Target, a serine hydrolase from Bacillota: MIIDRIKDRTGNYTGKLGIYYIDLNTDMGCFVGNQDVFPASGMVMLMTLIEAFRQIYDGKLSKNSIYKLKKSQVSTGEITYGAIDSLHDGISLTVEDLYRLSISVSDNSAFNILLTKLGITSVNATFAQMGYKNMRINRHLFDEKKIRQGIDNYISVEEVGTIFQRLYKGQIISADSSADMLECLTHHQRTNVIPYNFSEDMKIAHISGYDEGLILDAGIVCCENPFVISMAAHDGDTRKAEGLMRDVTLICYQNSMRL

Starting nanobody (VHH): QVQLVESGGGLVQAGGSLRLSCAASGFTGIFGHMAWFRRAPGKEREFVAAIDMLGGTTYYADSVKGRFTISRDHAKNTVSLQMNSLRPEDTAVYYCAASRFWSRRPRLESKYKYWGQGTRVTVSA

Predicted starting complex, target first:
Amino acid sequence: MIIDRIKDRTGNYTGKLGIYYIDLNTDMGCFVGNQDVFPASGMVMLMTLIEAFRQIYDGKLSKNSIYKLKKSQVSTGEITYGAIDSLHDGISLTVEDLYRLSISVSDNSAFNILLTKLGITSVNATFAQMGYKNMRINRHLFDEKKIRQGIDNYISVEEVGTIFQRLYKGQIISADSSADMLECLTHHQRTNVIPYNFSEDMKIAHISGYDEGLILDAGIVCCENPFVISMAAHDGDTRKAEGLMRDVTLICYQNSMRL
Amino acid sequence: QVQLVESGGGLVQAGGSLRLSCAASGFTGIFGHMAWFRRAPGKEREFVAAIDMLGGTTYYADSVKGRFTISRDHAKNTVSLQMNSLRPEDTAVYYCAASRFWSRRPRLESKYKYWGQGTRVTVSA
Repeated sequence: MIIDRIKDRTGNYTGKLGIYYIDLNTDMGCFVGNQDVFPASGMVMLMTLIEAFRQIYDGKLSKNSIYKLKKSQVSTGEITYGAIDSLHDGISLTVEDLYRLSISVSDNSAFNILLTKLGITSVNATFAQMGYKNMRINRHLFDEKKIRQGIDNYISVEEVGTIFQRLYKGQIISADSSADMLECLTHHQRTNVIPYNFSEDMKIAHISGYDEGLILDAGIVCCENPFVISMAAHDGDTRKAEGLMRDVTLICYQNSMRL
Repeated sequence: QVQLVESGGGLVQAGGSLRLSCAASGFTGIFGHMAWFRRAPGKEREFVAAIDMLGGTTYYADSVKGRFTISRDHAKNTVSLQMNSLRPEDTAVYYCAASRFWSRRPRLESKYKYWGQGTRVTVSA
């Protein structure tokens, strides 16, 4: 049983762990771990990707709309992860550039600019309407006042897993929107977890998050028998978590490939 | 079960145009490639064109490049082949093929698990 193999590999991890696996040929899935809801970190960018595509589909936003970069408005005075903080002030960025940068290089400034355009209330309303109760955006990144109040953004390992399943099936917004979002997610450049043990020939659509003591990665491995894997680990040794998440990905691969 | 059904074949004069279509049913994933292959009388089946269903990257045999265009429609779950400037040597049965997974070698027949029954194209002089 795949559950027993995952439990055996993860049984000595002392932190909070959530792992959700879906075989995309059978649609059978399983959850292993002690926690489902985690701080979102960079995985929150999946939520703004989907909302951007919803507003574009509804005609409320154009992917070609221009934002002229004002670094004084997006920087907190510290260099954030991503590419935008290194670009010249006044560069023109489209909405498409923003969601592609947020996904490909986990650009925090691209995320914040995009979130302001989309609106926190609109993102949360969309996810609630899709039936998701635990994923929420409650603040912009680096909002120090809200951080001090204990306000954070959250994902659910299981909900993210079902989002990838629905993306694979063309069921998020439209078949064309789902395909375009998955294509964007294949360009996510962090390779230290889900992609780690696969060759460059393996197409993987995924999104990750990383913070002190927190690691998340979720996506689709598009082998001959494709599967969803969604994982988060918190409050444990991050190096040990990376290792077990890599090994769990291989266990899931072997199960889907019937090896 | 995945089924691929080709349509749009027929008789056309040299220099003319034809549009083939391939409808997929039971194929729920949007990863992978779809392709057209063809078999001329007395010849082995050969690659014509392929498209990455996710990113839209296209691949063409040298003999058709610039004359044929492959395209995809996710909403209708179809792939099409627009064939322009047709020549008598384009006469063949054209087959739609599909794979659920991405490959760096989408020109290889062995990368495709699912196949249609084919549609005949005849190009008269």

The site combines helical target residues, including Y168, K169, A179, L182 and E183, with loops bearing N25, D201, K203 and C222 to E224. The binder initially sets CDR1 and CDR2 across both parts, framework H74 against the helical part, and CDR3 against the loops. Numbering is sequential along each chain, with no antibody scheme. All structures and effects on binding are computed, not measured in a laboratory.

The first step makes the swaps T28D and G29R, and predicted binding deteriorates sharply. Both original CDR1 residues graze target Y168, and T28 also brushes K169. The variant cannot be placed reliably, so its contacts offer no explanation.

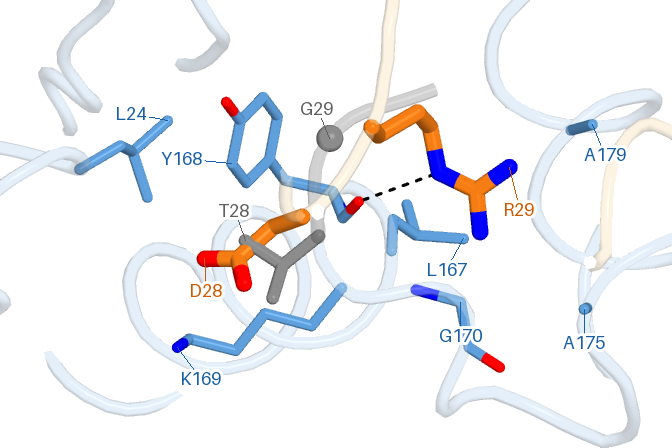
G29R and T28D near target Y168 and K169, with old side chains gray, new ones orange and target residues blue. Only one of the repeated predictions is pictured each time, with dashes for its possible hydrogen bonds; the text counts only contacts that most of the models share.

Pairing F31M with G55H is likely very detrimental to binding relative to the incumbent, still the starting design. Binder F31 lies against target L182, K203, A205 and C222, while G55 skims E183. No dependable pose emerges. Losing the aromatic ring or crowding the glycine position could be responsible.

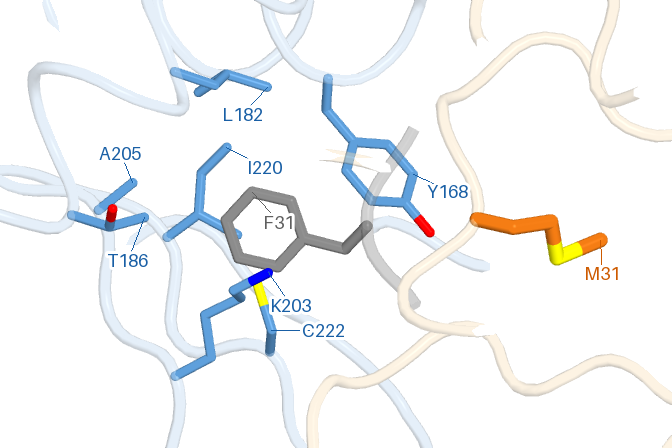
F31M among target L182, K203, A205 and C222.

D52E with F101R seems, in the prediction, strongly unfavorable to binding. In the incumbent, D52 forms a salt bridge with target K203, and F101 rests on target C223 and E224. The variant's placement is uncertain, and the two effects cannot be separated.

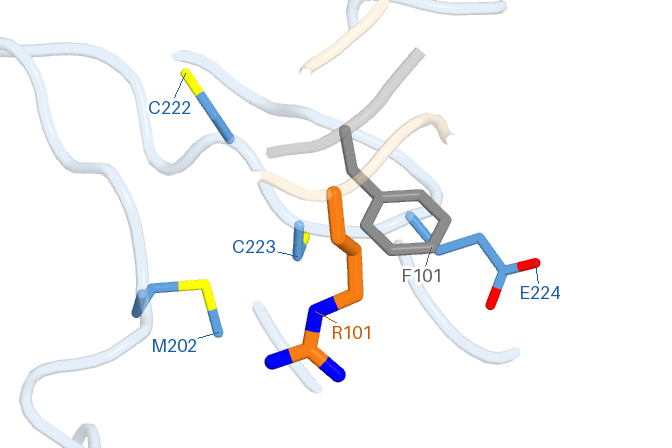
F101R beside target C222, C223 and E224.

The G32M variant is predicted to bind better than the incumbent. The CDR1 glycine has no stable contact, whereas methionine reaches target C222, plausibly filling unused space with a flexible, nonpolar side chain. A like-charge approach between binder D73 and target D176 also disappears. G32M is carried forward.

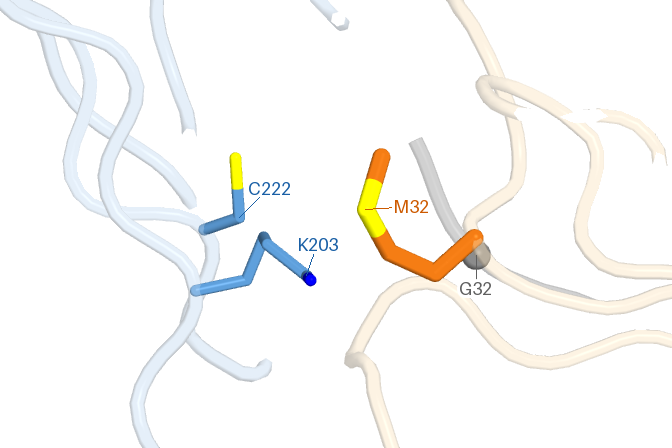
G32M beside target K203 and C222.

After T28V and R104Y, modelled binding falls steeply. Binder V28 sits more fully against target K169 than threonine does. In CDR3, Y104 keeps contact with target D201 and hydrogen-bonds to the E200 backbone, but arginine's salt bridges to both are gone. The lost charge pairing may outweigh the new contacts, although T28V could also contribute.

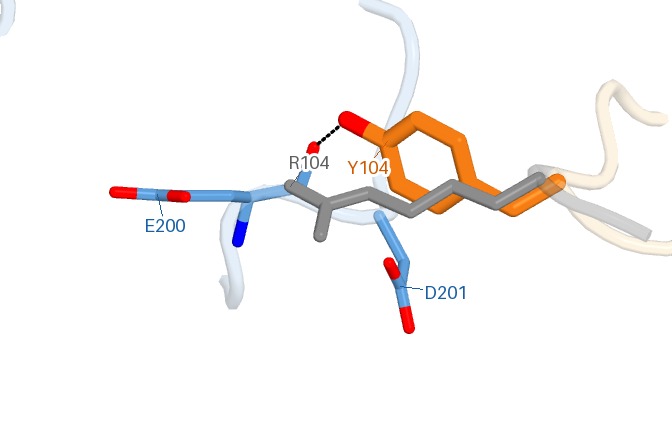
R104Y beside target E200 and D201.

L54N together with R100W is expected to harm binding severely. Binder L54 nestles against target A179, L182 and E183, and R100 hydrogen-bonds to target N25. The variant has no trustworthy pose, but asparagine may be too polar for that helical patch, and tryptophan may fit poorly beside N25.

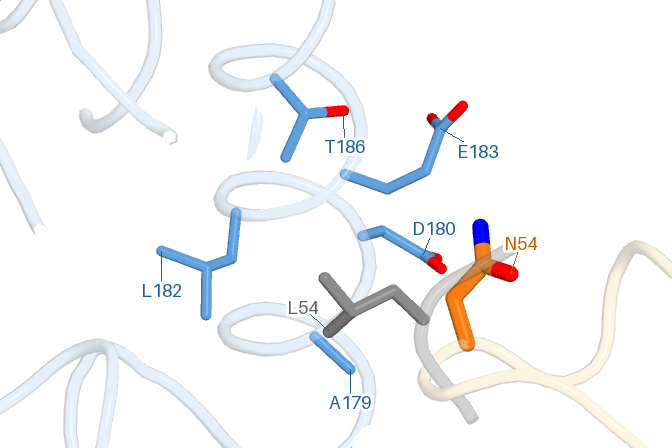
L54N near target A179, L182 and E183.

Placed in the incumbent, F27W appears unfavorable to computed binding. Phenylalanine at this CDR1 position only brushes target Y168, while tryptophan presses against it. The added contact does not explain the decline; the larger ring may be awkward for the loop to accommodate.

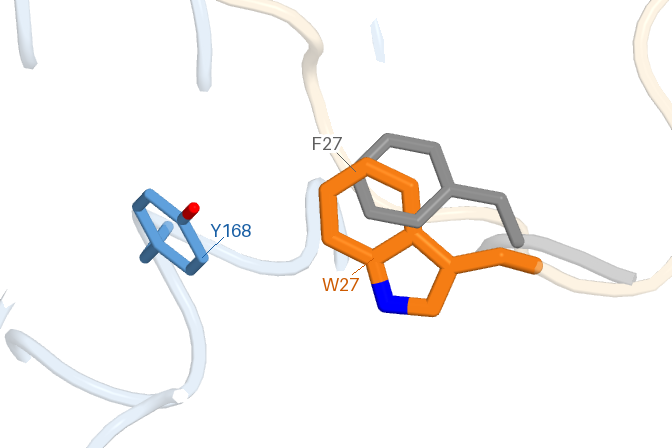
F27W beside target Y168, with the old binder laid onto the new pose.

The variant carrying G29L and R104E is predicted to bind far worse. The incumbent's G29 lightly touches target Y168 and K169, and its R104 pairs with target E200 and D201. No reliable complex results. Glutamate would probably be repelled by these acidic residues, though added bulk at position 29 may also matter.

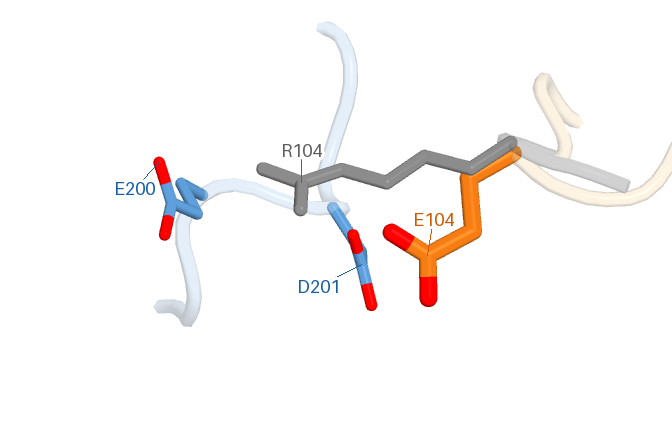
R104E near target E200 and D201, with the variant laid onto the earlier design's pose.

With F27A and F101R, predicted binding improves. Binder A27 gives up the light contact with target Y168, and R101 only grazes target C222 and E224, where phenylalanine lies against C223 and E224. Elsewhere, binder T28 gains a hydrogen bond to the target L24 backbone, M32 meets target K203, and K113 meets target E224, while I30 leaves target A179.

The gain may come from this wider resettling, and both swaps are kept. F101R is evidently tolerated here, which casts suspicion on its earlier partner, D52E, although the background has changed.

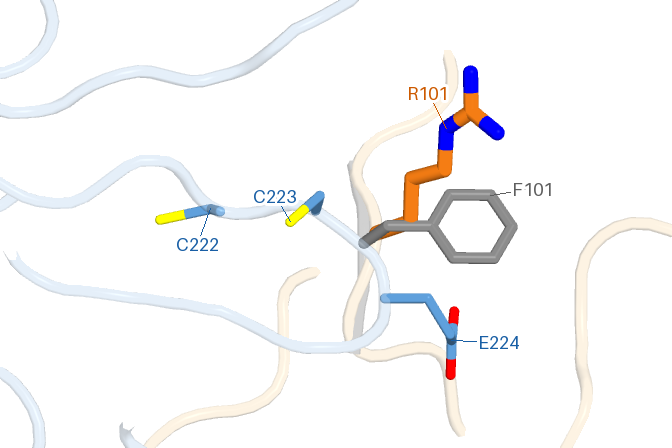
F101R next to target C222, C223 and E224.

R100N combined with W102F is likely to weaken binding greatly. In the incumbent's CDR3, R100 hydrogen-bonds to target N25 and leans on E224, while W102 covers target D201 and K203. The variant cannot be positioned with confidence. Both replacements are smaller and may fall short of these partners.

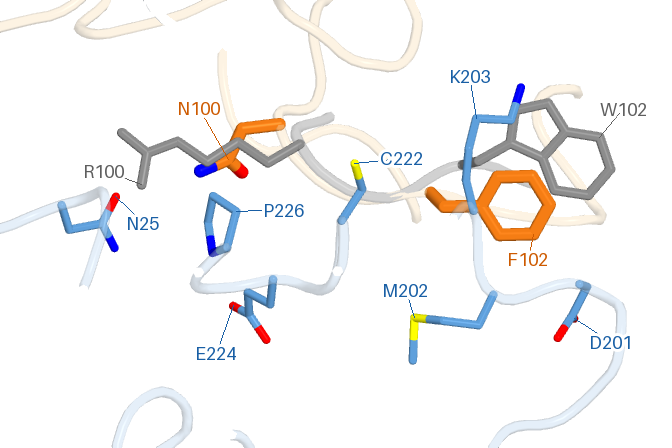
R100N and W102F near target N25, D201, K203 and E224.

L54Q with R104Y seems highly unfavorable to modelled binding. The swaps remove the leucine lying on target A179, L182 and E183 and the arginine paired with target D201, and no credible pose is found. Both binder positions figure in earlier losses, which suggests that they matter without isolating either.

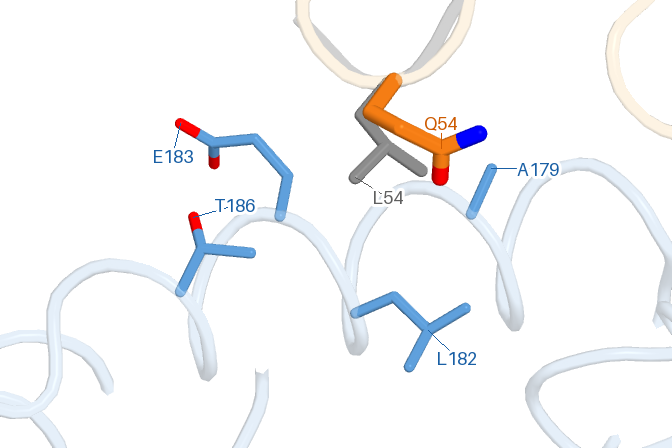
L54Q near target A179, L182 and E183, with the variant laid onto the earlier design's pose.

Compared with the incumbent, the T57S variant has about equivalent predicted binding. Neither side chain at this CDR2 position contacts the target consistently. The hydrogen bond from binder T28 to target L24 disappears at little apparent cost. The incumbent retains T57.

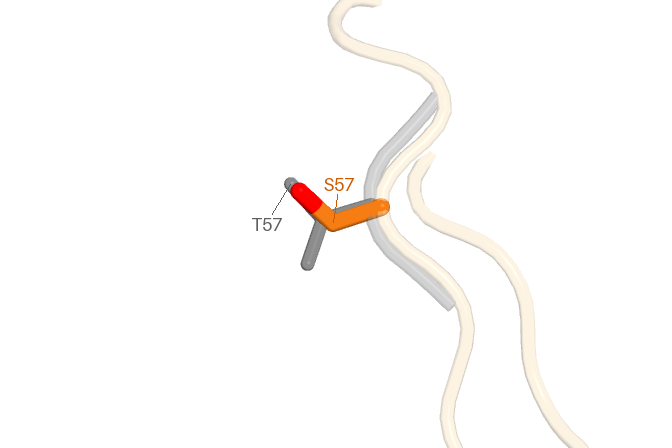
T57S, with no target residue close enough to be drawn.

Following A27F and R105K, computed binding improves. The restored F27 brushes target Y168, while binder position 105 has no steady contact before or after. Binder T28 moves its hydrogen bond from target L24 to K169. Target E224 gains packing from binder R101 and a hydrogen bond from Y114, and loses packing from K113. The benefit may therefore be indirect, through the seating of the loops. Both swaps are retained.

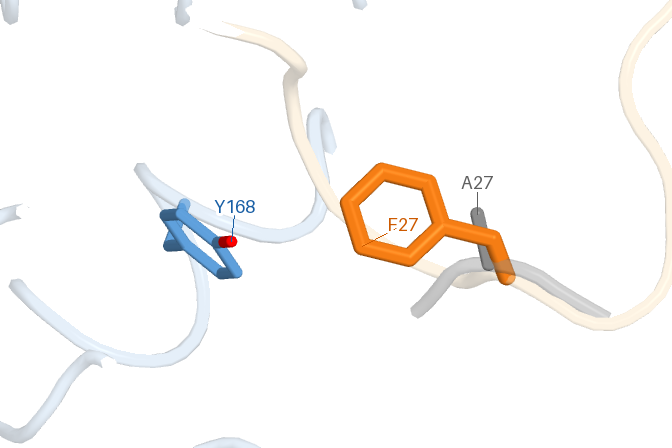
A27F beside target Y168.

D52E with L54I is expected to be very detrimental to binding. Binder D52 by now has no stable target contact, while L54 still rests on target A179, L182 and E183. The variant's pose is unresolved. Isoleucine's branching near the backbone may spoil the fit, or the longer glutamate may disturb CDR2.

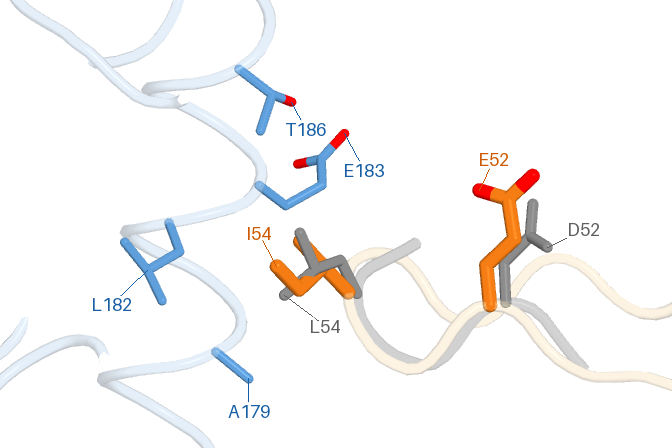
L54I and D52E, with target A179, L182, E183 and T186.

The best design overall carries G32M, F101R and R105K. It has a confidently modelled interface and is predicted to bind far better than the start.

Final sequence: QVQLVESGGGLVQAGGSLRLSCAASGFTGIFMHMAWFRRAPGKEREFVAAIDMLGGTTYYADSVKGRFTISRDHAKNTVSLQMNSLRPEDTAVYYCAASRRWSRKPRLESKYKYWGQGTRVTVSA

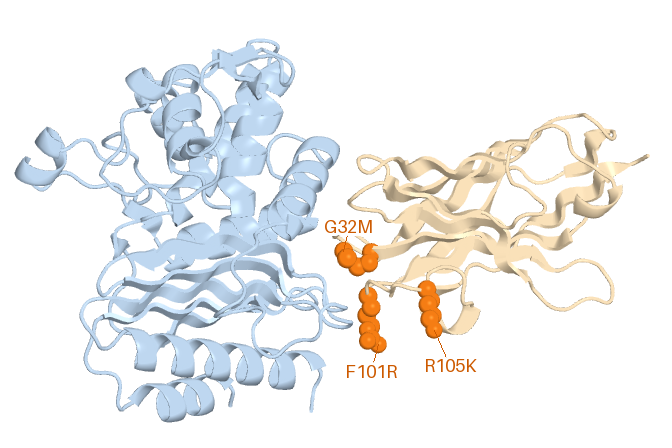
The whole final complex, with the target pale blue, the binder pale orange and side chains that differ from the start as orange spheres.

The predictions favor a binder that combines nonpolar packing with a positively charged CDR3. Methionine at binder position 32, against target C222 and K203, is the only gain traced to a single swap. Leucine at 54 covers target A179, L182 and E183, and tryptophan at 102 covers D201 and K203. Arginine at 104 pairs with target E200 and D201, arginine at 100 hydrogen-bonds to N25, and binder R101, K113 and Y114 surround target E224. On the helical side, binder T28 and H74 hydrogen-bond to target K169 and D176 respectively, and I30 rests on Y168.

The predictions disfavor tryptophan at binder position 27, despite its added contact. The other cautions rest on paired swaps and are less certain: avoid removing the charge at 104, replacing L54 even with isoleucine, lengthening D52, enlarging G29 or G55, shrinking R100 or W102, or exchanging T28 or F31.